The antibody Fv covered a largely loop-built surface on a BLUF domain-containing protein from Brevundimonas sp., where an acidic helix end runs into a proline-containing loop, with a second loop alongside. The structures and outcomes here were all computed, with no experimental affinity measurements behind them.

Target sequence: MLERLVYVSTAARRQDLAGQAAAIAEEARTRNLEKGIGGALVAHDGHFVQALEGERPGLDQLLKRLEDDPRHYDLVLVDRWRVEERLFAGWAMAGVAMDAATRAGLDALIADRTLDPRPLVETLRGRAVPMSGTATYSAAAE

Starting Fv: VH: QVQLVQSGAEVRKPGASVKVSCKASGDNFRKDGYSWVRQAPGQGLEWMGSIILKYEILAYAQKFQGRVTITADESTSTAYMELSSLRSEDTAIYYCARREHGARYLSSWGKGTLVTVSS VL: DIQMTQSPSTLSASIGDRVTITCRASEGISNKLAWYQQKPGKAPKLLIYKASNLQSGAPSRFSGSGSGTDFTLTISSLQPDDFATYYCQQSRSKVFTFGGGTKLEIK

Computed backbone of the complex, before any changes:
Amino acid sequence: MLERLVYVSTAARRQDLAGQAAAIAEEARTRNLEKGIGGALVAHDGHFVQALEGERPGLDQLLKRLEDDPRHYDLVLVDRWRVEERLFAGWAMAGVAMDAATRAGLDALIADRTLDPRPLVETLRGRAVPMSGTATYSAAAE
Amino acid sequence: QVQLVQSGAEVRKPGASVKVSCKASGDNFRKDGYSWVRQAPGQGLEWMGSIILKYEILAYAQKFQGRVTITADESTSTAYMELSSLRSEDTAIYYCARREHGARYLSSWGKGTLVTVSS
Amino acid sequence: DIQMTQSPSTLSASIGDRVTITCRASEGISNKLAWYQQKPGKAPKLLIYKASNLQSGAPSRFSGSGSGTDFTLTISSLQPDDFATYYCQQSRSKVFTFGGGTKLEIK
Repeated sequence: MLERLVYVSTAARRQDLAGQAAAIAEEARTRNLEKGIGGALVAHDGHFVQALEGERPGLDQLLKRLEDDPRHYDLVLVDRWRVEERLFAGWAMAGVAMDAATRAGLDALIADRTLDPRPLVETLRGRAVPMSGTATYSAAAE
Repeated sequence: QVQLVQSGAEVRKPGASVKVSCKASGDNFRKDGYSWVRQAPGQGLEWMGSIILKYEILAYAQKFQGRVTITADESTSTAYMELSSLRSEDTAIYYCARREHGARYLSSWGKGTLVTVSS
Repeated sequence: DIQMTQSPSTLSASIGDRVTITCRASEGISNKLAWYQQKPGKAPKLLIYKASNLQSGAPSRFSGSGSGTDFTLTISSLQPDDFATYYCQQSRSKVFTFGGGTKLEIK
């Protein structure tokens, strides 16, 4: 059964949130591909916000690992629901290109973690970009 | 097989500082967390702070903020706790404890180091 | 820092008794609670993690329950080796905190 979820957490280290998010995404990418998990990760205002989708057993295992990851604390599962189609197909872990609407949605969810996260997830998908960093391994031609 | 070997007992006068060491065995020194917990005679456990080198995470309990410094040396697999401006109520056993990679609990403990503060 | 309140502070019990010790957090901590056992002159030893998971090597007569703010450690049939002091500890926040302890004495 395909599911999608959103959580919010607080970053344990205040500095370089974008770099931290990139490092987390890089470590997650291979494991997510192996487990059929897709999603997006954004760091905003001292918090991580992540949307994830995949089969229930894989999502359950990933949530257990995330709850104990020392890079964040105060993890709150905002919501989790069944879906019929993937929203993040082809994205093992997307970054997010921030704009005013995305910032407003993130601010709202961080302030009130009981809000319906589904509109924000659609916004995150619409702003999905590759996480910065290791795009290619090809050596320069000599 | 995981062992935490702490430095020996210390005696200090009020106003001085003390530095306790904790040498860890095993392969995961950078990834593991090292916490310091003290216990005054007849009292409960007090968490002081922790360090995780890999993620550059350093945390202190509010009570000790400004007096405690926690460091670690990867080359010797040794964590350190330094407590400054000592008072008689700092007389306690100081434990180091290992937080295994990916865990939020203290799975391995040293035997403790007695620090006595007396005039 | 999150406050952890244990009760009772001292508990007298007989071998074979079912014993419960409680721990209350000052705010919700989900299942981010551990229990430790400490015998006189020894370092604490991890017993339960994530509220209800028994640590490898710990006796099956120990169990933990609870979520949110209220947690319980249960010993189903008290053995001589179980007379010790028990501490709860929250790990939801960046700063960990211990409860005040419960001393379990032989009756």

Antibody residues are marked HC (heavy chain) or LC (light chain) and numbered sequentially along each chain; unmarked residues belong to the target.

In the starting model, HC CDR2 lay against Ala12, Arg13, Pro70 and Arg71, while HC Arg104 hydrogen-bonded to the backbone of Glu67, Asp69 and His72. LC Lys32, Lys50 and Arg92 formed salt bridges among Glu67, Asp68 and Asp74, and LC Lys94 reached Ala12 and Tyr73. This design was the first running best.

## Candidate 1

HC I52Y was predicted to be neutral. HC Ile52 in CDR2 rested on Pro70, and tyrosine did the same, while LC Lys32 gained some contact with Glu67. The proline's nonpolar ring apparently suited either an aliphatic or an aromatic partner. Isoleucine stayed.

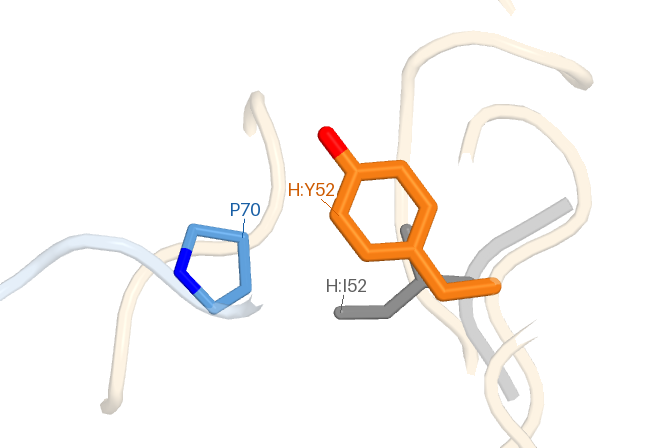
HC I52Y beside Pro70, with the old side chain in gray, the new one in orange and target residues in blue. Throughout, dashed lines are the polar contacts of just the one model drawn; some don't hold up in repeat predictions, and the text doesn't count them.

## Candidate 2

HC Y55V came out far behind in the prediction. HC Tyr55 in CDR2 had covered Pro70 and Arg71 and made a backbone hydrogen bond to Arg13. The valine variant could not be placed reliably on the target. Plausibly, a short branched side chain could not replace the ring's broad contact.

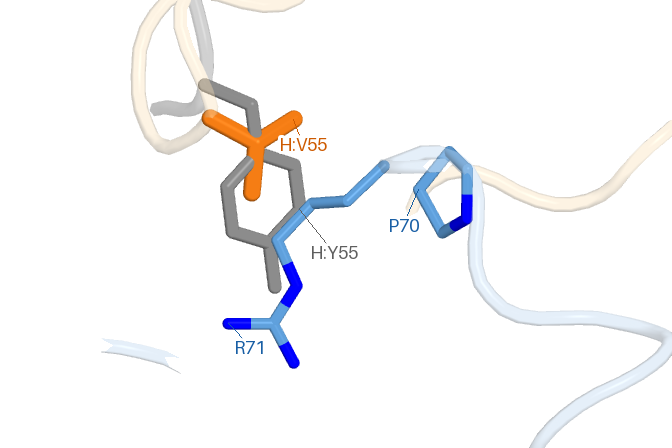
HC Y55V with target Pro70 and Arg71.

## Candidate 3

HC I57P + G102Q + R104G was predicted to be strongly deleterious, and no dependable complex emerged. HC Ile57 had contacted Ala12 and Pro70, whereas HC Gly102 in CDR3 only grazed Asp68. Losing the backbone hydrogen bonds made by HC Arg104 was an obvious suspect, but proline could also have distorted CDR2.

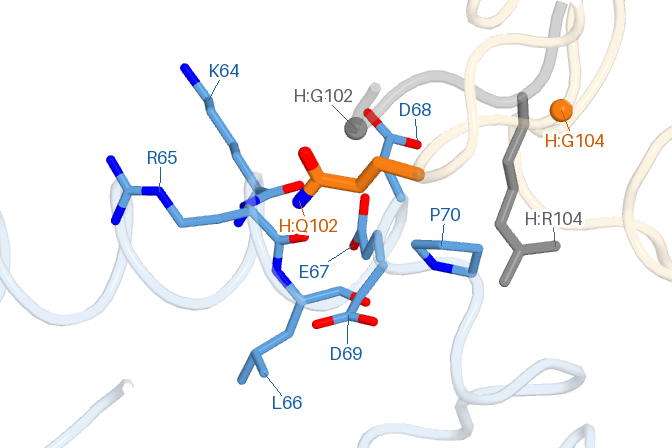
HC G102Q + R104G overlaid on the earlier design's pose, near target Lys64 through Pro70.

## Candidate 4

LC K32Q came out ahead in the prediction and became the running best. This CDR1 position traded salt bridges with Glu67 and Asp68 for a hydrogen bond to the Glu67 backbone, and LC Arg92 gained one to the Leu75 backbone. Exposed salt bridges often contribute little because water competes for both charges, so a well-placed neutral amide may have served better.

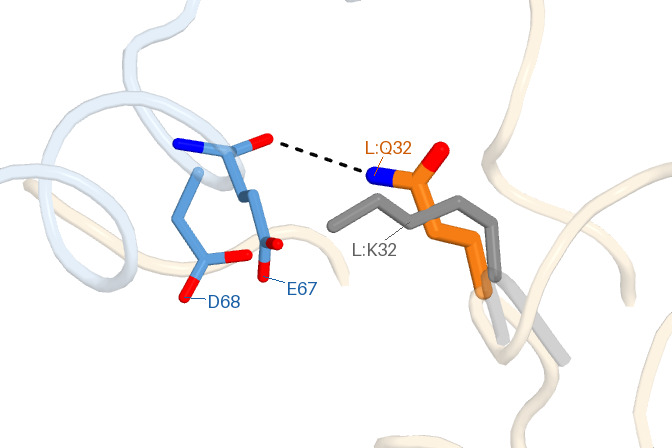
LC K32Q with target Glu67 and Asp68.

## Candidate 5

HC R99K with LC R92K + S93I fell far behind the running best in the prediction. In LC CDR3, Lys92 kept the Asp74 salt bridge but lost arginine's close fit against that residue and its bond to the Leu75 backbone. LC Ile93 made fuller contact with Tyr73 than serine had, HC Lys99 lost arginine's faint contact with Asp68 and Pro70, and LC Gln32 released Glu67. Conserving charge was not enough, though no single substitution could be blamed.

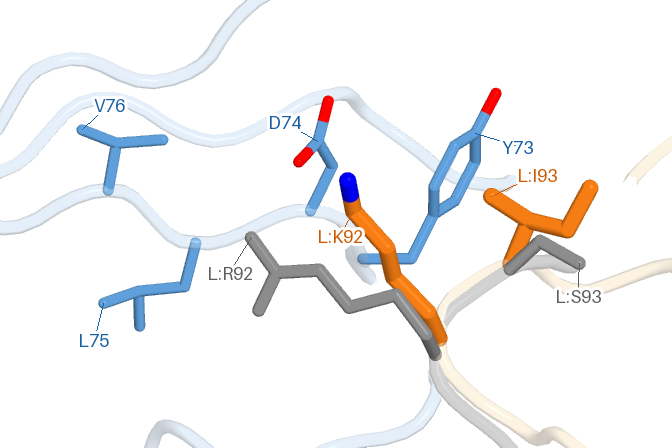
LC R92K + S93I beside target Tyr73, Asp74, Leu75 and Val76.

## Candidate 6

The prediction put HC Y55E + E56D behind. HC Glu55 touched Arg71 and made a backbone hydrogen bond to Arg13, but it gave up Pro70 and brought a negative charge close to Glu27. HC Asp56 preserved glutamate's salt bridge with Arg13, and LC Lys50 settled against Asp68. Lost ring packing and charge repulsion at HC position 55 seemed the likelier causes.

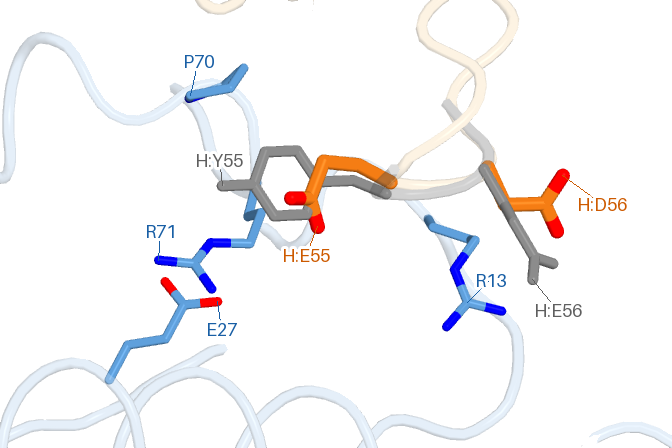
HC Y55E + E56D among target Arg13, Glu27, Pro70 and Arg71.

## Candidate 7

HC E56D + R99I was predicted to be beneficial, and both substitutions entered the running best. The shorter HC Asp56 still lay against Arg13, although without the salt bridge in this model. HC Ile99 in CDR3 made no consistent target contact, where arginine had brushed Asp68 and Pro70. These contacts did not explain the gain; an indirect effect on CDR3 shape was one possibility.

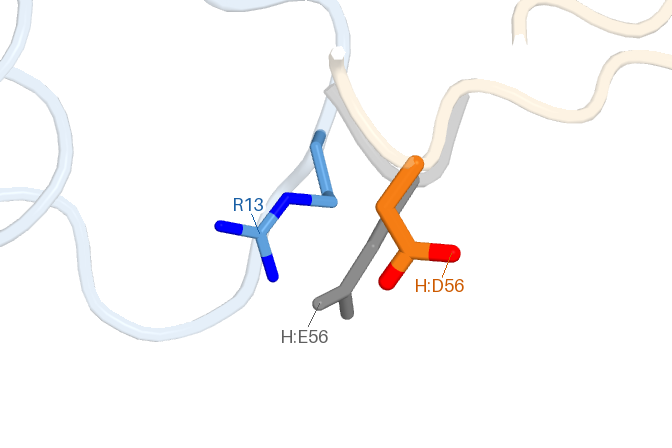
HC E56D next to target Arg13.

## Candidate 8

HC Y55P + G102S came out far behind in the prediction, without a reliable binding geometry. Proline removed the aromatic ring that had covered Pro70 and Arg71 and would also constrain the CDR2 backbone. That fitted the earlier losses at HC position 55, although replacing the flexible HC Gly102 near Asp68 could have contributed.

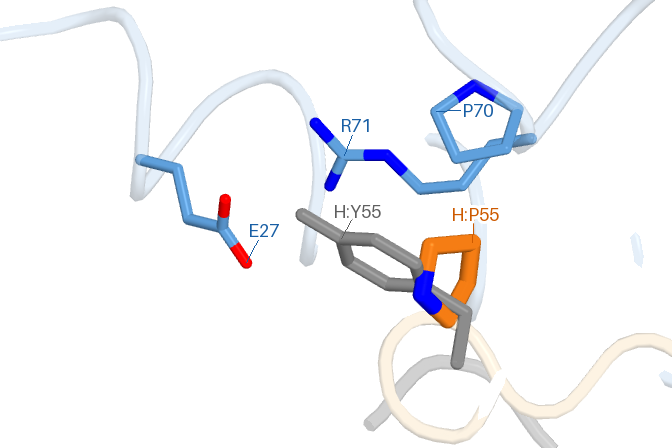
HC Y55P overlaid on the earlier design's pose, with target Glu27, Pro70 and Arg71.

## Candidate 9

On its own, LC K94L was predicted to be strongly deleterious. LC Lys94 in CDR3 had leaned on Tyr73 and hydrogen-bonded to the Ala12 backbone, and the leucine variant's placement was too uncertain to interpret. Leucine's side chain cannot donate a hydrogen bond, which may have cost this particular design a needed anchor.

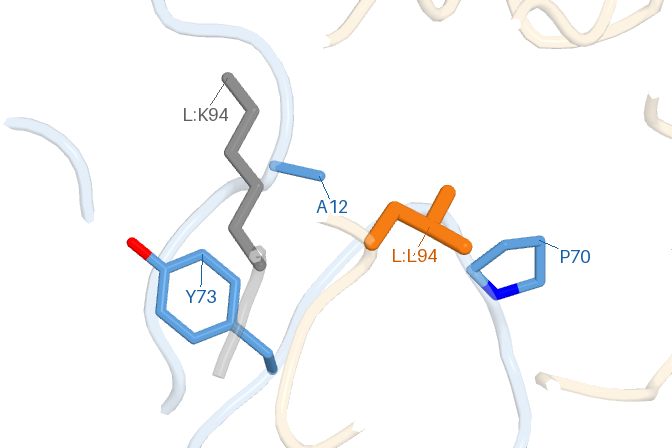
LC K94L with target Ala12, Pro70 and Tyr73.

## Candidate 10

HC I57L with LC S93T + K94G came out behind in the prediction. HC Leu57 kept Pro70 but lost Ala12, and LC Gly94 abandoned both Ala12 and Tyr73. LC Thr93 moved against Tyr73 and HC Lys54 gained a salt bridge with Glu27. However, HC Asp56 left Arg13, and the backbone bonds from LC Gln32 to Glu67 and LC Arg92 to Asp74 disappeared. The scattered losses apparently outweighed the gains.

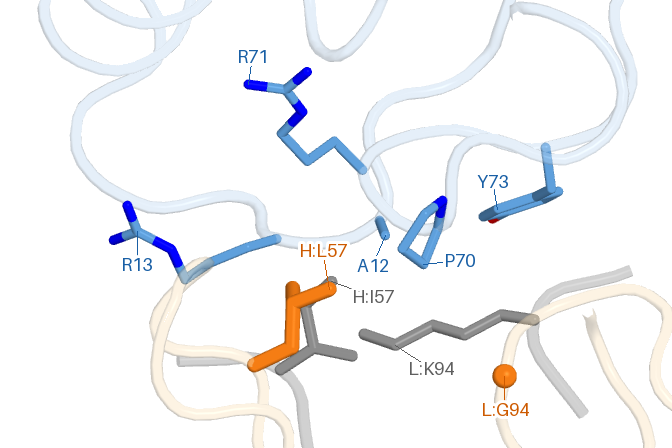
HC I57L and LC K94G around target Ala12, Arg13, Pro70, Arg71 and Tyr73.

## Candidate 11

A large setback was predicted for HC I57Y + A103P, which yielded no convincing complex. HC Ile57 had fitted against Ala12 and Pro70, while HC Ala103 had only skimmed Asp68. Tyrosine may have been too bulky, or proline may have bent CDR3 right beside HC Arg104; the pair could not be separated.

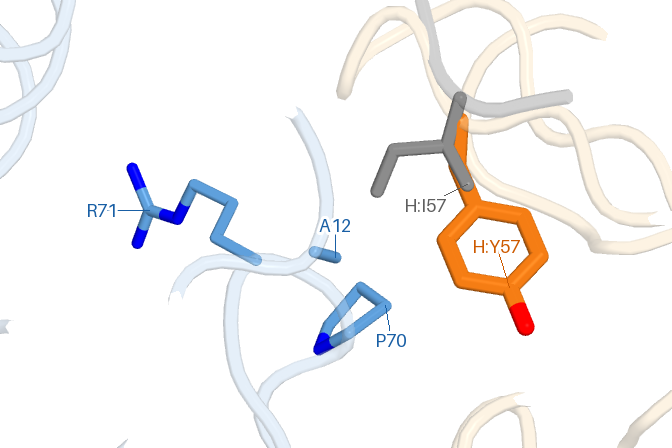
HC I57Y near target Ala12, Pro70 and Arg71.

## Candidate 12

LC K94M finished far behind in the prediction. Methionine contacted Pro70 instead of lysine's partners, Ala12 and Tyr73. LC Gln32 switched from the Glu67 backbone to Asp68, and LC Arg92 lost its backbone bonds with Asp74 and Leu75. New contacts from HC Lys54 to Glu27 and LC Ser93 to Tyr73 did not compensate. The light chain seemed to have slipped once the Ala12 bond was gone.

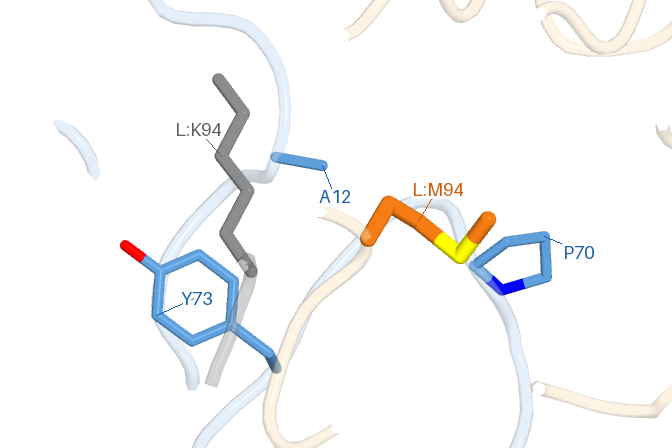
LC K94M with target Ala12, Pro70 and Tyr73.

## Candidate 13

HC D56W was predicted to be deleterious. Tryptophan lay against Arg13 as aspartate had, but the main-chain bond between LC Arg92 and Asp74 was lost. An indole can stack with arginine, yet the extra bulk brought no new partner, and an acid probably complemented that positive charge better.

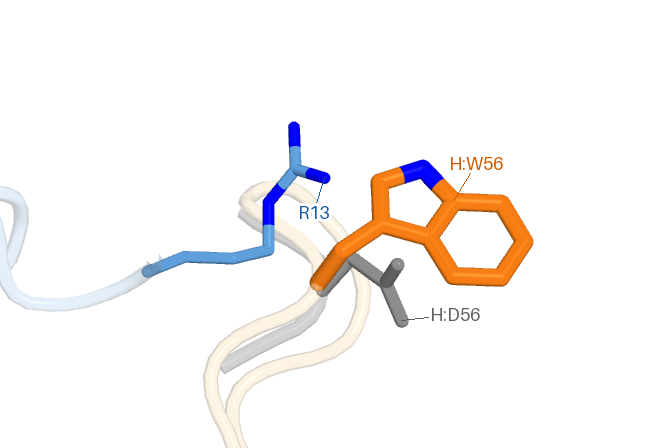
HC D56W against target Arg13.

## Candidate 14

HC R104K with LC K94L + V95P came out ahead in the prediction, and all three were carried into the running best. By this stage, HC Arg104 touched Asp68 and hydrogen-bonded only to the His72 backbone. Lysine bonded to the backbone of Glu67, Asp69 and His72 and nestled against Asp68, Asp69 and Tyr73, suggesting that its compact ammonium group suited this pocket of carbonyls.

LC Leu94 lost the Ala12 bond but kept Tyr73. LC Phe96 joined it there and LC Ser93 bonded to Asp74, while HC Ile57 left Pro70. LC Pro95, like valine, made no lasting contact but may have reshaped the loop. Since LC K94L alone had fared badly, its effect evidently depended on one or both companions.

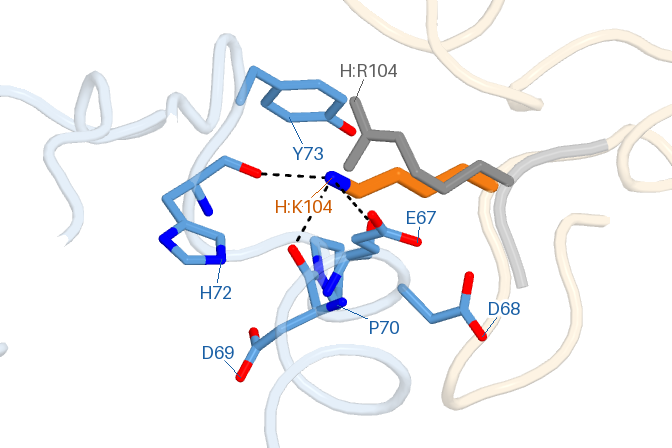
HC R104K amid target Glu67, Asp68, Asp69, Pro70, His72 and Tyr73.

## Candidate 15

HC I99L with LC R92K was predicted to be strongly deleterious. Neither residue at HC position 99 contacted the target steadily. LC Lys92 held Asp74 but again missed the Leu75 backbone. HC Lys104 lost Asp68 and its Asp69 bond, and LC Gln32 lost its Glu67 bond, although HC Ile57 and Ala103 gained Pro70. Arginine's longer reach at LC position 92 probably mattered, but a structural effect of HC Leu99 remained possible.

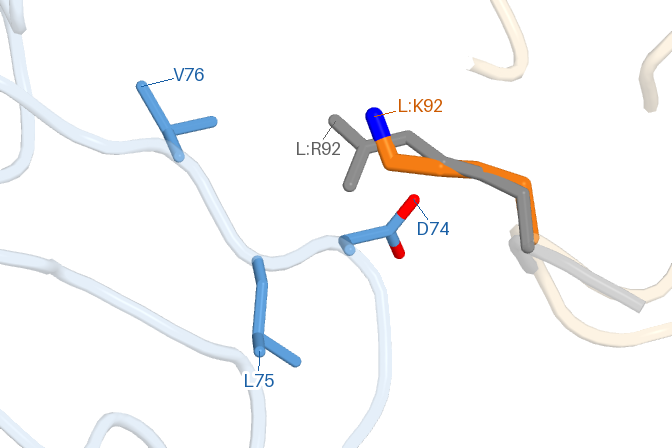
LC R92K beside target Asp74, Leu75 and Val76.

## Candidate 16

The prediction placed HC K104M with LC R92K + S93N far behind, with no trustworthy arrangement on the target. Methionine lacked the ammonium group that had bonded to Glu67, Asp69 and His72. The light-chain substitutions also replaced the residues holding Asp74 and Leu75, so either region could have been responsible.

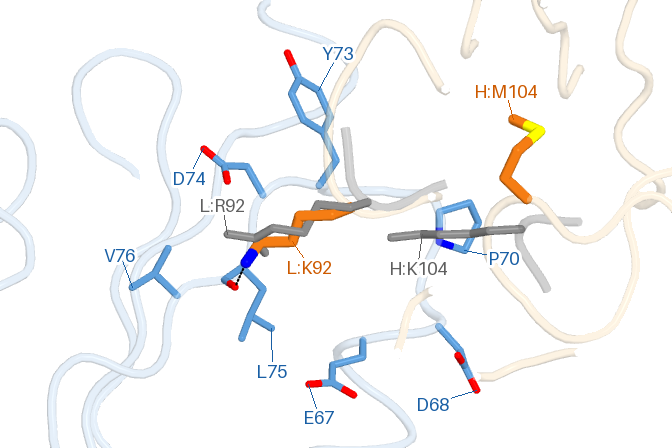
LC R92K and HC K104M with target Glu67, Asp68, Pro70 and Tyr73 through Val76.

## Candidate 17

HC K104F came out far behind in the prediction and could not be positioned with confidence. Phenylalanine offered bulk but neither charge nor a side-chain donor for the backbone of Glu67, Asp69 and His72. As a lone substitution, it gave the clearest evidence that this site favored a positively charged hydrogen-bond donor.

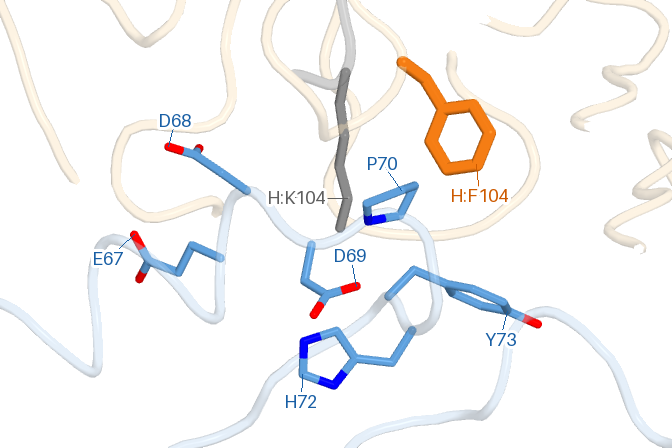
HC K104F among target Glu67, Asp68, Asp69, Pro70, His72 and Tyr73.

## The overall best and what the target favored

Candidate 14 was the overall best, carrying HC E56D + R99I + R104K and LC K32Q + K94L + V95P. It came out far ahead of the start in the prediction, though confidence in its modelled interface was only moderate.

Final Fv: VH: QVQLVQSGAEVRKPGASVKVSCKASGDNFRKDGYSWVRQAPGQGLEWMGSIILKYDILAYAQKFQGRVTITADESTSTAYMELSSLRSEDTAIYYCARIEHGAKYLSSWGKGTLVTVSS VL: DIQMTQSPSTLSASIGDRVTITCRASEGISNQLAWYQQKPGKAPKLLIYKASNLQSGAPSRFSGSGSGTDFTLTISSLQPDDFATYYCQQSRSLPFTFGGGTKLEIK

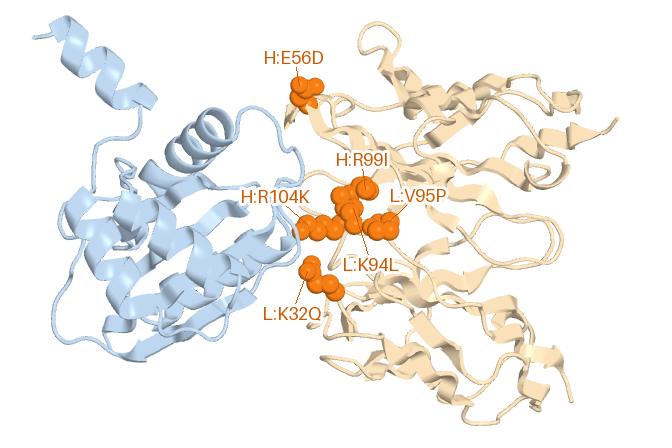
The whole final complex, with the target in pale blue, the binder in pale orange and side chains that differ from the start as orange spheres.

The predictions favored hydrogen bonds to the target's exposed backbone: lysine at HC 104 for Glu67, Asp69 and His72, glutamine at LC 32 for Glu67, and arginine at LC 92 for Asp74 and Leu75. Around these, LC Ser93 bonded to Asp74, LC Lys50 paired with Asp68, and HC Asp56 formed a salt bridge with Arg13 in the final model.

For packing, they favored tyrosine at HC 55 over Pro70 and Arg71, isoleucine or tyrosine at HC 52 on Pro70, and isoleucine at HC 57, which ended against Ala12 and Arg71. LC Leu94 and Phe96 covered Tyr73, but that leucine succeeded only alongside LC Pro95 and HC Lys104.

The predictions argued against nonpolar residues at HC 104, small or acidic ones at HC 55, tryptophan at HC 56, and replacing LC Lys94 in isolation. Lysine at LC 92 and prolines at HC 55, 57 or 103 also looked best avoided, although each was tested only in combination.